Editing a nanobody against the flagellar protein FliS

A lysine stood out on the helical face of FliS, a flagellar protein from Alphaproteobacteria: the starting nanobody both leaned against it and hydrogen-bonded to it through the backbone of its CDR3 loop. Nearby lay a strip of hydrophobic side chains, flanked by arginines and acidic residues.

Target sequence: MTATASTVRATGLYRRLQNESRAAAADPVELVTMLYDELETAVGVLEAMVRQGQRISATEPAHRARAILIGLDVNLDHDKGGDVAAALSRVYRSMRRKLDDAVAANSADALAELLEGIQTISAAWRQLR

Starting nanobody: QVQLVESGGGLVQAGGSLRLSCAASESISDFDFFGWFRQAPGPEREFVATIITSGDTTYYRNSVKGRFTISRDNAKNTVYLQMNNMKPEDTAVYYCAAIDLESEDVGGFKTYWGQGTQVTVSS

All structures and outcomes were computed rather than measured, with each edit judged from its predicted interface. Numbering is sequential along each chain and follows no antibody scheme.

That lysine was target K98, met by binder F109, which also lay against target M95 and G117. Binder F33 and L101 shared target V91, while binder D32 and E102 formed salt bridges with target R90 and R97, respectively. The nanobody's framework covered the stretch from target E116 to L128. Each mutant was made from the running best, initially this starting design.

1. Computationally, the binder carrying F33Y/E102D bound far less favorably than the running best. Binder F33, in CDR1, had rested on target A87 and V91, and binder E102, in CDR3, had paired with target R97. The edits added a hydroxyl beside a nonpolar patch and shortened the acidic side chain by one carbon. The mutant could not be placed reliably on the target, and neither edit could be blamed separately. The starting design was retained.

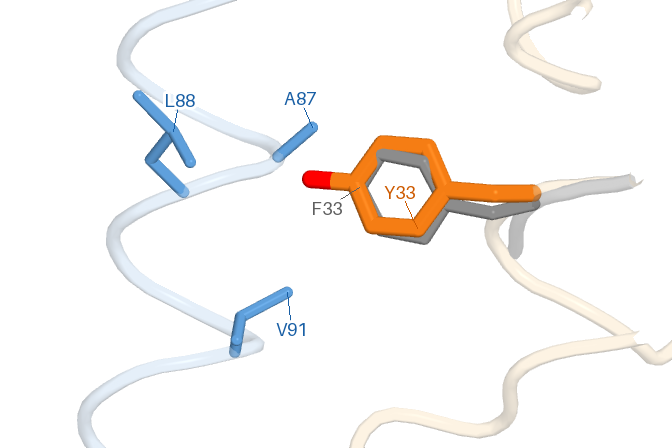
F33Y laid onto the earlier design's pose beside target A87, L88 and V91, with the old side chain gray, the new one orange and target residues blue. These views use one predicted model apiece and draw its polar contacts as dashes; the text goes by what most predictions agree on, which may be fewer bonds.

2. Modelling of F33W against the target placed it above the running best. Where phenylalanine had touched target A87 and V91, the larger indole ring lay against target T120. CDR3 contacts changed too: binder V106 gained a backbone hydrogen bond to target K98 and packing against target D101. These gains apparently outweighed the loss of the salt bridge from binder E102 to target R97 and a close approach of like charges, binder D105 and target E113. The benefit may therefore have come from a wider resettling of the interface. F33W was carried forward.

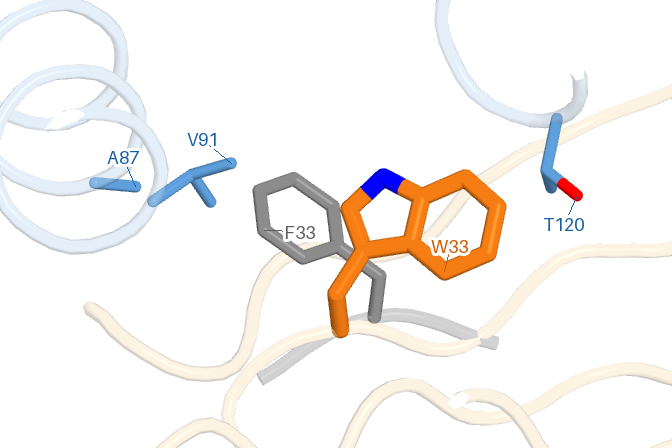
F33W with target A87, V91 and T120.

3. As far as predicted binding went, V106S was beneficial. Valine at this CDR3 position had leaned on target D101 and A110. Serine gave up that packing but kept the backbone hydrogen bond to target K98, and binder D105 no longer sat close to target E113. A small polar side chain plausibly suited this charged edge and let the loop ease the repulsion. V106S joined F33W in the running best.

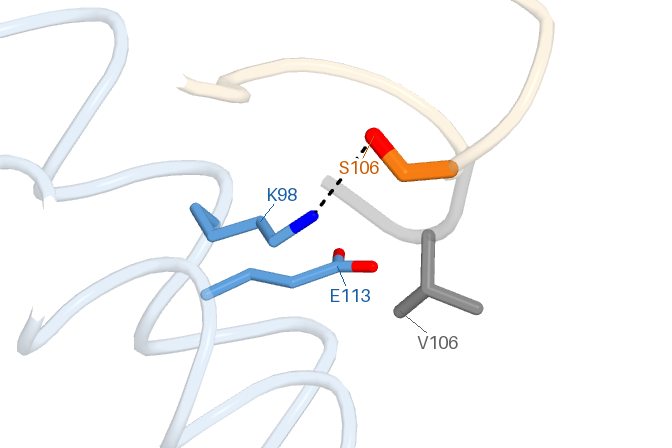
V106S with target K98 and E113, the old binder laid onto the new pose.

4. With L101G, binding was expected to decrease relative to the running best. The CDR3 leucine had nestled against target R90, V91 and S94 while hydrogen-bonding to S94 through its backbone. Glycine preserved only the hydrogen bond. This suggested that the nonpolar side chain did useful work, although added loop flexibility could also have contributed. Leucine stayed.

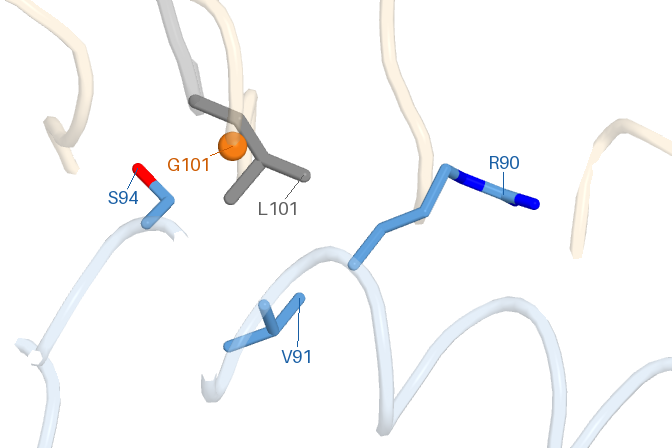
L101G with target R90, V91 and S94.

5. Carrying L101D/G108Y, the modelled complex appeared far less stable than the running best. Aspartate put a charge where binder L101 had covered target R90, V91 and S94, and tyrosine added a large ring where binder G108, also in CDR3, had only grazed target K98. Burying a carboxylate or crowding the loop could each be costly, but no dependable pose emerged to distinguish them. Both edits were dropped.

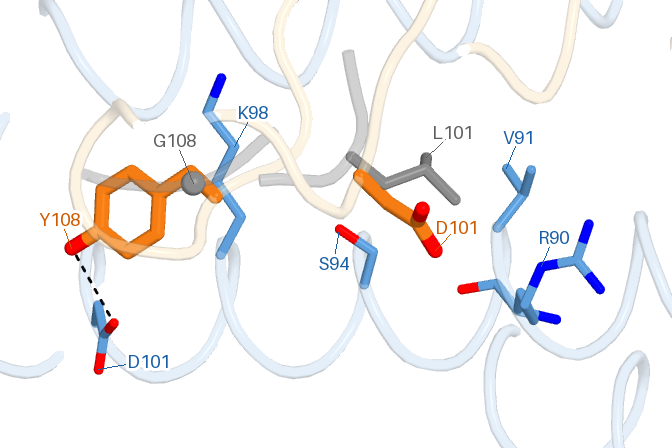
L101D/G108Y with target R90, V91, S94, K98 and D101.

6. In terms of predicted binding, G55E/T57K was neither a gain nor a loss. In CDR2, the new glutamate lay against target D83, which glycine had hardly reached, and formed a salt bridge with target R90. Binder D32 lost its own bridge to R90, so one ion pair effectively replaced another. The lysine gave up threonine's packing on target V84 and only brushed D83. Elsewhere, binder F47 gained contact with target L128 and binder S106 hydrogen-bonded to target E113, while binder T111 left target E116. The exchanges seemed to cancel, and neither edit was kept.

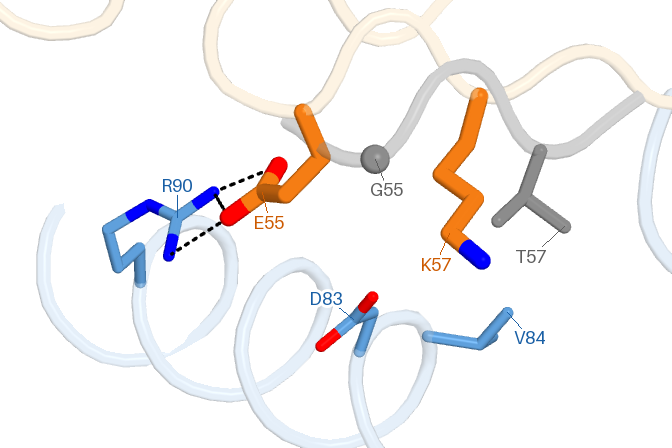
G55E/T57K with target D83, V84 and R90.

7. Computationally, the binder carrying Y59M/F109L bound favorably compared with the running best. In CDR2, methionine scarcely reached target L128, on which tyrosine had rested. In CDR3, leucine kept the packing against target S94, M95 and K98 and the backbone hydrogen bond to K98, but gave up phenylalanine's contacts with target L114 and G117. Binder W113 also came away from target T120. These losses did not explain the improvement, and neither edit could take sole credit. Both were carried forward alongside F33W/V106S.

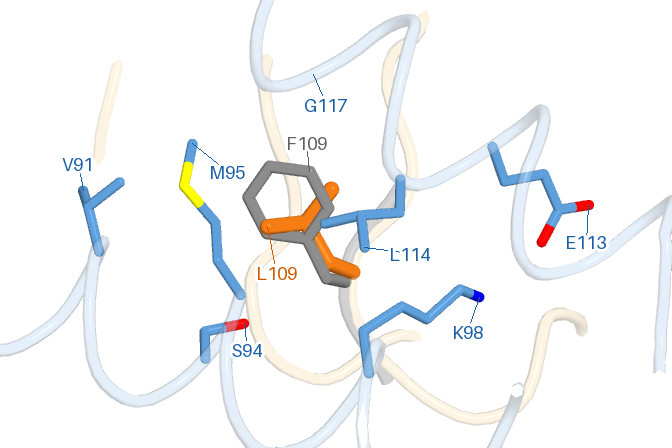
F109L with target V91, S94, M95, K98, E113, L114 and G117.

8. Modelling of I52P/L101K placed it far below the running best. Binder I52, in CDR2, had covered target A87, and binder L101 had sat against target R90, V91 and S94. The mutant found no trustworthy pose. Proline might have distorted CDR2, and lysine would have brought a positive charge beside the target's arginine, but the two effects could not be separated. The pair was discarded.

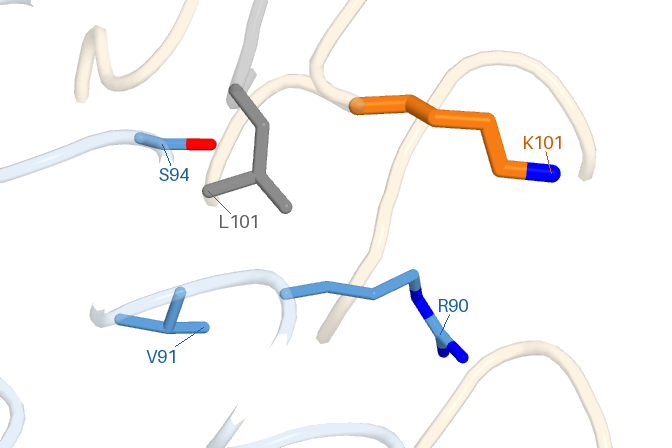
L101K with target R90, V91 and S94.

9. As far as predicted binding went, W33S/G108R was strongly detrimental. In the running best, binder W33 no longer had a consistent target contact and binder G108 only skimmed target K98, so direct contacts explained little, and the mutant's placement was uncertain. Removing the indole may have taken support from the nanobody's own loops, while arginine may have crowded or repelled the target lysine. Neither edit was retained.

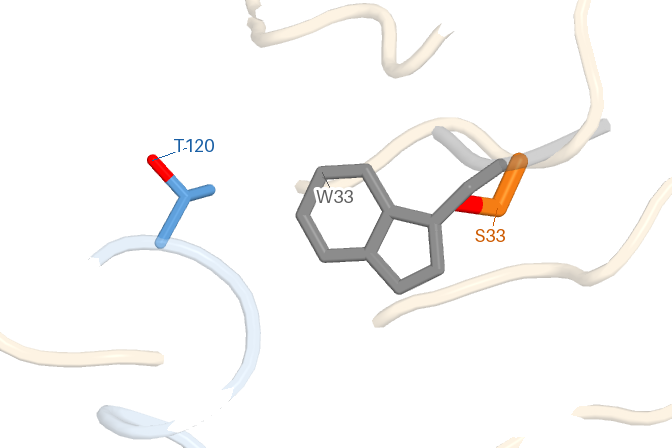
W33S laid onto the earlier design's pose, with target T120.

10. With E102W, binding was expected to stay about level with the running best. The CDR3 glutamate, whose salt bridge had disappeared with F33W, was making only marginal contact with target R97. Tryptophan lay against both target S94 and R97. The added packing brought no clear benefit, perhaps because this position sat at an exposed rim of the interface. Glutamate was kept.

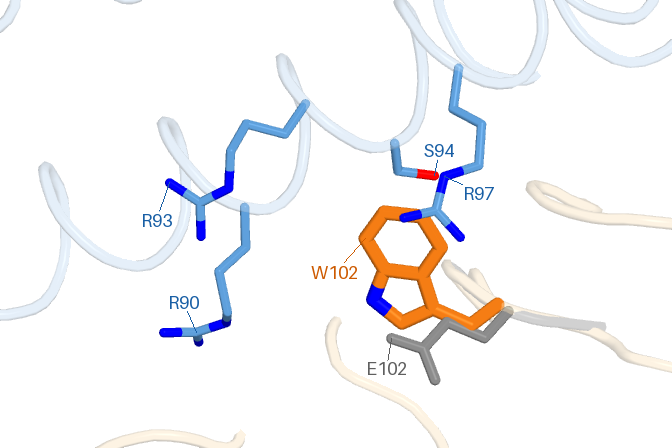
E102W with target R90, R93, S94 and R97.

11. Carrying T111V, the modelled complex appeared about as stable as the running best. Threonine and valine have similar branched shapes, and at this CDR3 position both rested on target E116, suggesting that the hydroxyl was dispensable. Binder W33 picked up contact with target A87, and binder N62 hydrogen-bonded to the backbone of target R129, without evident benefit. The edit was not adopted.

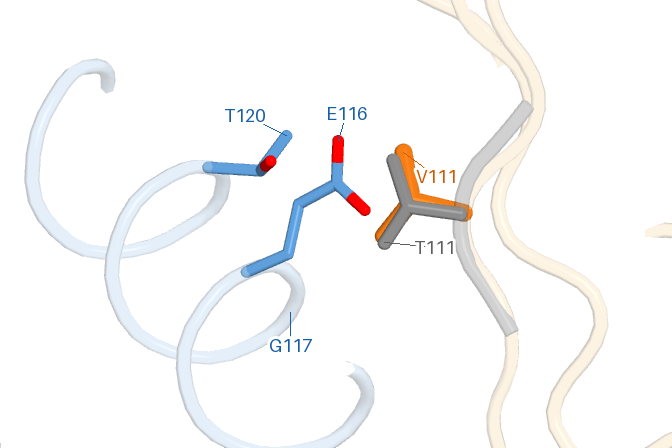
T111V with target E116, G117 and T120.

12. In terms of predicted binding, G108K was a large step backward. Glycine had hardly touched target K98, whereas the new residue made a backbone hydrogen bond to it. However, binder S106 and L109 both lost their backbone bonds to K98, and binder K110 lost its packing on target E113. This single edit showed that a position with almost no contact could still matter greatly. Glycine probably allowed a loop shape that presented the neighboring backbone to the target lysine, and it was retained.

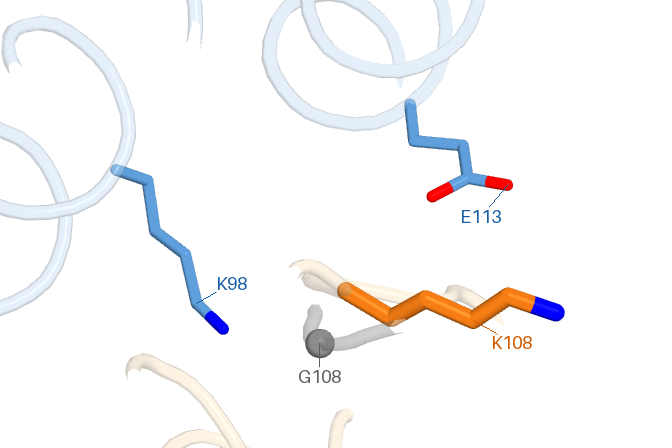
G108K with target K98 and E113, the old binder laid onto the new pose.

13. Computationally, the binder carrying S54D/G108M bound much less favorably than the running best. Binder S54, in CDR2, had brushed target D83, whereas aspartate held no lasting contact, possibly because the two acids repelled each other. Methionine packed against target K98 and D101, and binder N62 bonded to the backbone of target R129, but binder K110 again lost its packing on target E113. That echo of G108K suggested that even an uncharged side chain disturbed the loop, although S54D could have shared the blame. Both edits were set aside.

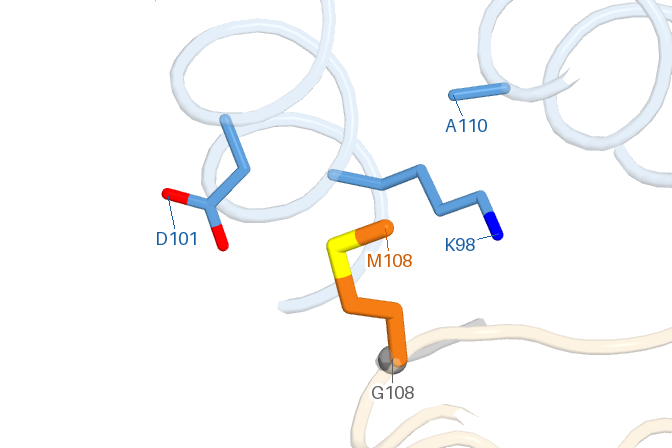
G108M with target K98, D101 and A110.

14. Modelling of E102Y placed it roughly level with the running best. A glancing contact between glutamate and target R97 became an equally light one between tyrosine and target R90. Together with E102W, this suggested that the position accepted an acid or an aromatic ring with little preference. The running best was unchanged.

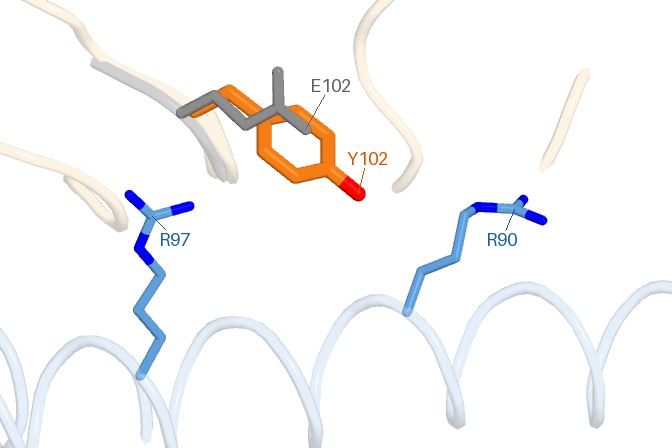
E102Y with target R90 and R97.

15. As far as predicted binding went, I99L was essentially neutral. The CDR3 isoleucine had lain against target T120 and I121, and leucine kept I121 while trading T120 for target V91. Meanwhile, binder M59 took over from binder T57 on target V84. Either branching pattern seemed to cover this hydrophobic strip adequately, and isoleucine remained.

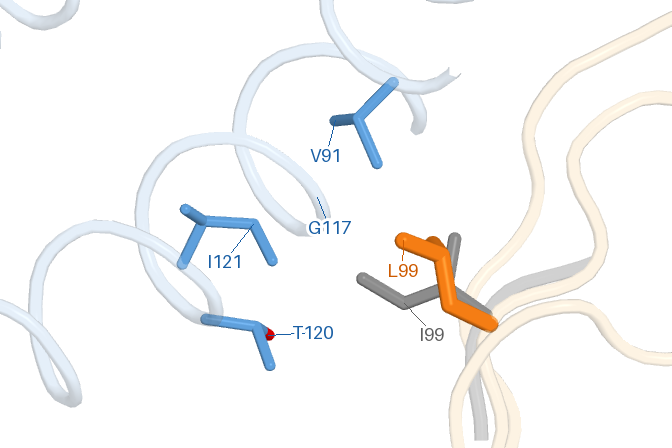
I99L with target V91, G117, T120 and I121.

16. With G108P/L109I, binding was expected to decrease sharply relative to the running best. Binder G108 had skirted target K98, while binder L109 had bonded to it through the backbone and packed against target S94, M95 and K98. No reliable pose was obtained for the mutant. Proline restricts the backbone and isoleucine branches close to it, so either could have upset this part of CDR3, though the result matched those of the other mutants lacking the glycine. Neither edit was kept.

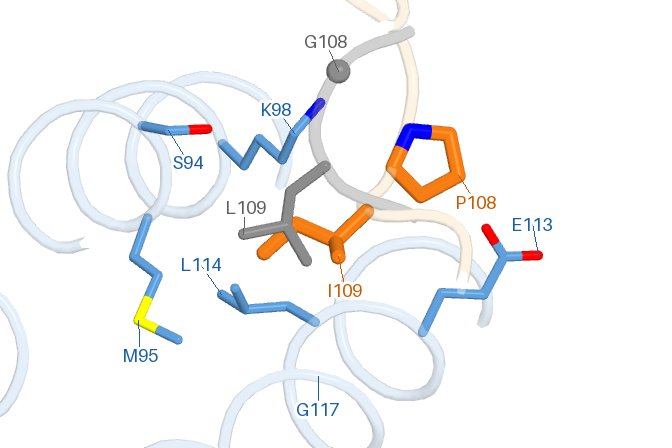
G108P/L109I with target S94, M95, K98, E113, L114 and G117.

The best design overall carried F33W/Y59M/V106S/F109L. It was predicted to bind far better than the starting nanobody, with moderate confidence in the modelled interface.

Final nanobody: QVQLVESGGGLVQAGGSLRLSCAASESISDFDWFGWFRQAPGPEREFVATIITSGDTTMYRNSVKGRFTISRDNAKNTVYLQMNNMKPEDTAVYYCAAIDLESEDSGGLKTYWGQGTQVTVSS

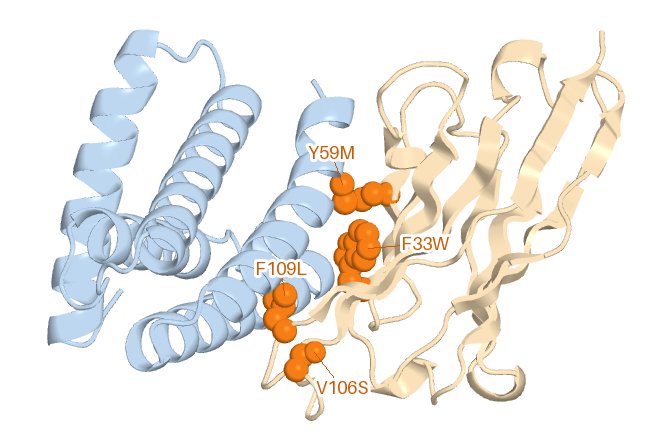
The whole final complex, with the target pale blue, the binder pale orange and the side chains that differ from the start as orange spheres.

Against this face of FliS, the predictions favored a CDR3 that combined aliphatic packing with backbone hydrogen bonds. Binder L101 covered target R90, V91 and S94, and either isoleucine or leucine at binder position 99 covered target I121. Around target K98, the preferred arrangement was a small polar serine at binder position 106, glycine at 108 and a hydrophobic residue at 109, with the backbones of 106 and 109 bonding to the lysine. Leucine at 109 was favored together with methionine at 59, neither having been tested alone. Tryptophan was preferred to phenylalanine at binder position 33, possibly for an indirect reason, since it ended with no consistent target contact.

Around that center, binder D32 and K110 formed salt bridges with target R90 and E113, and binder R61 and W113 hydrogen-bonded to target Q127 and E116, respectively. Binder I52 and T57 rested on target A87 and V84, while the framework aromatics F37 and F47 covered target T120, A123, A124 and Q127. Most of these supporting positions were never varied.

The predictions argued most strongly against replacing binder G108, and also against stripping the side chain from binder L101. Charged residues at 101 fared very poorly, though only ever alongside a second edit. Aromatics at binder position 102, valine at 111 and the charged pair at 55 and 57 were tolerated without clear gain. Overall, the predictions favored preserving the loop around target K98 and the cover over target V91 above simply adding contacts.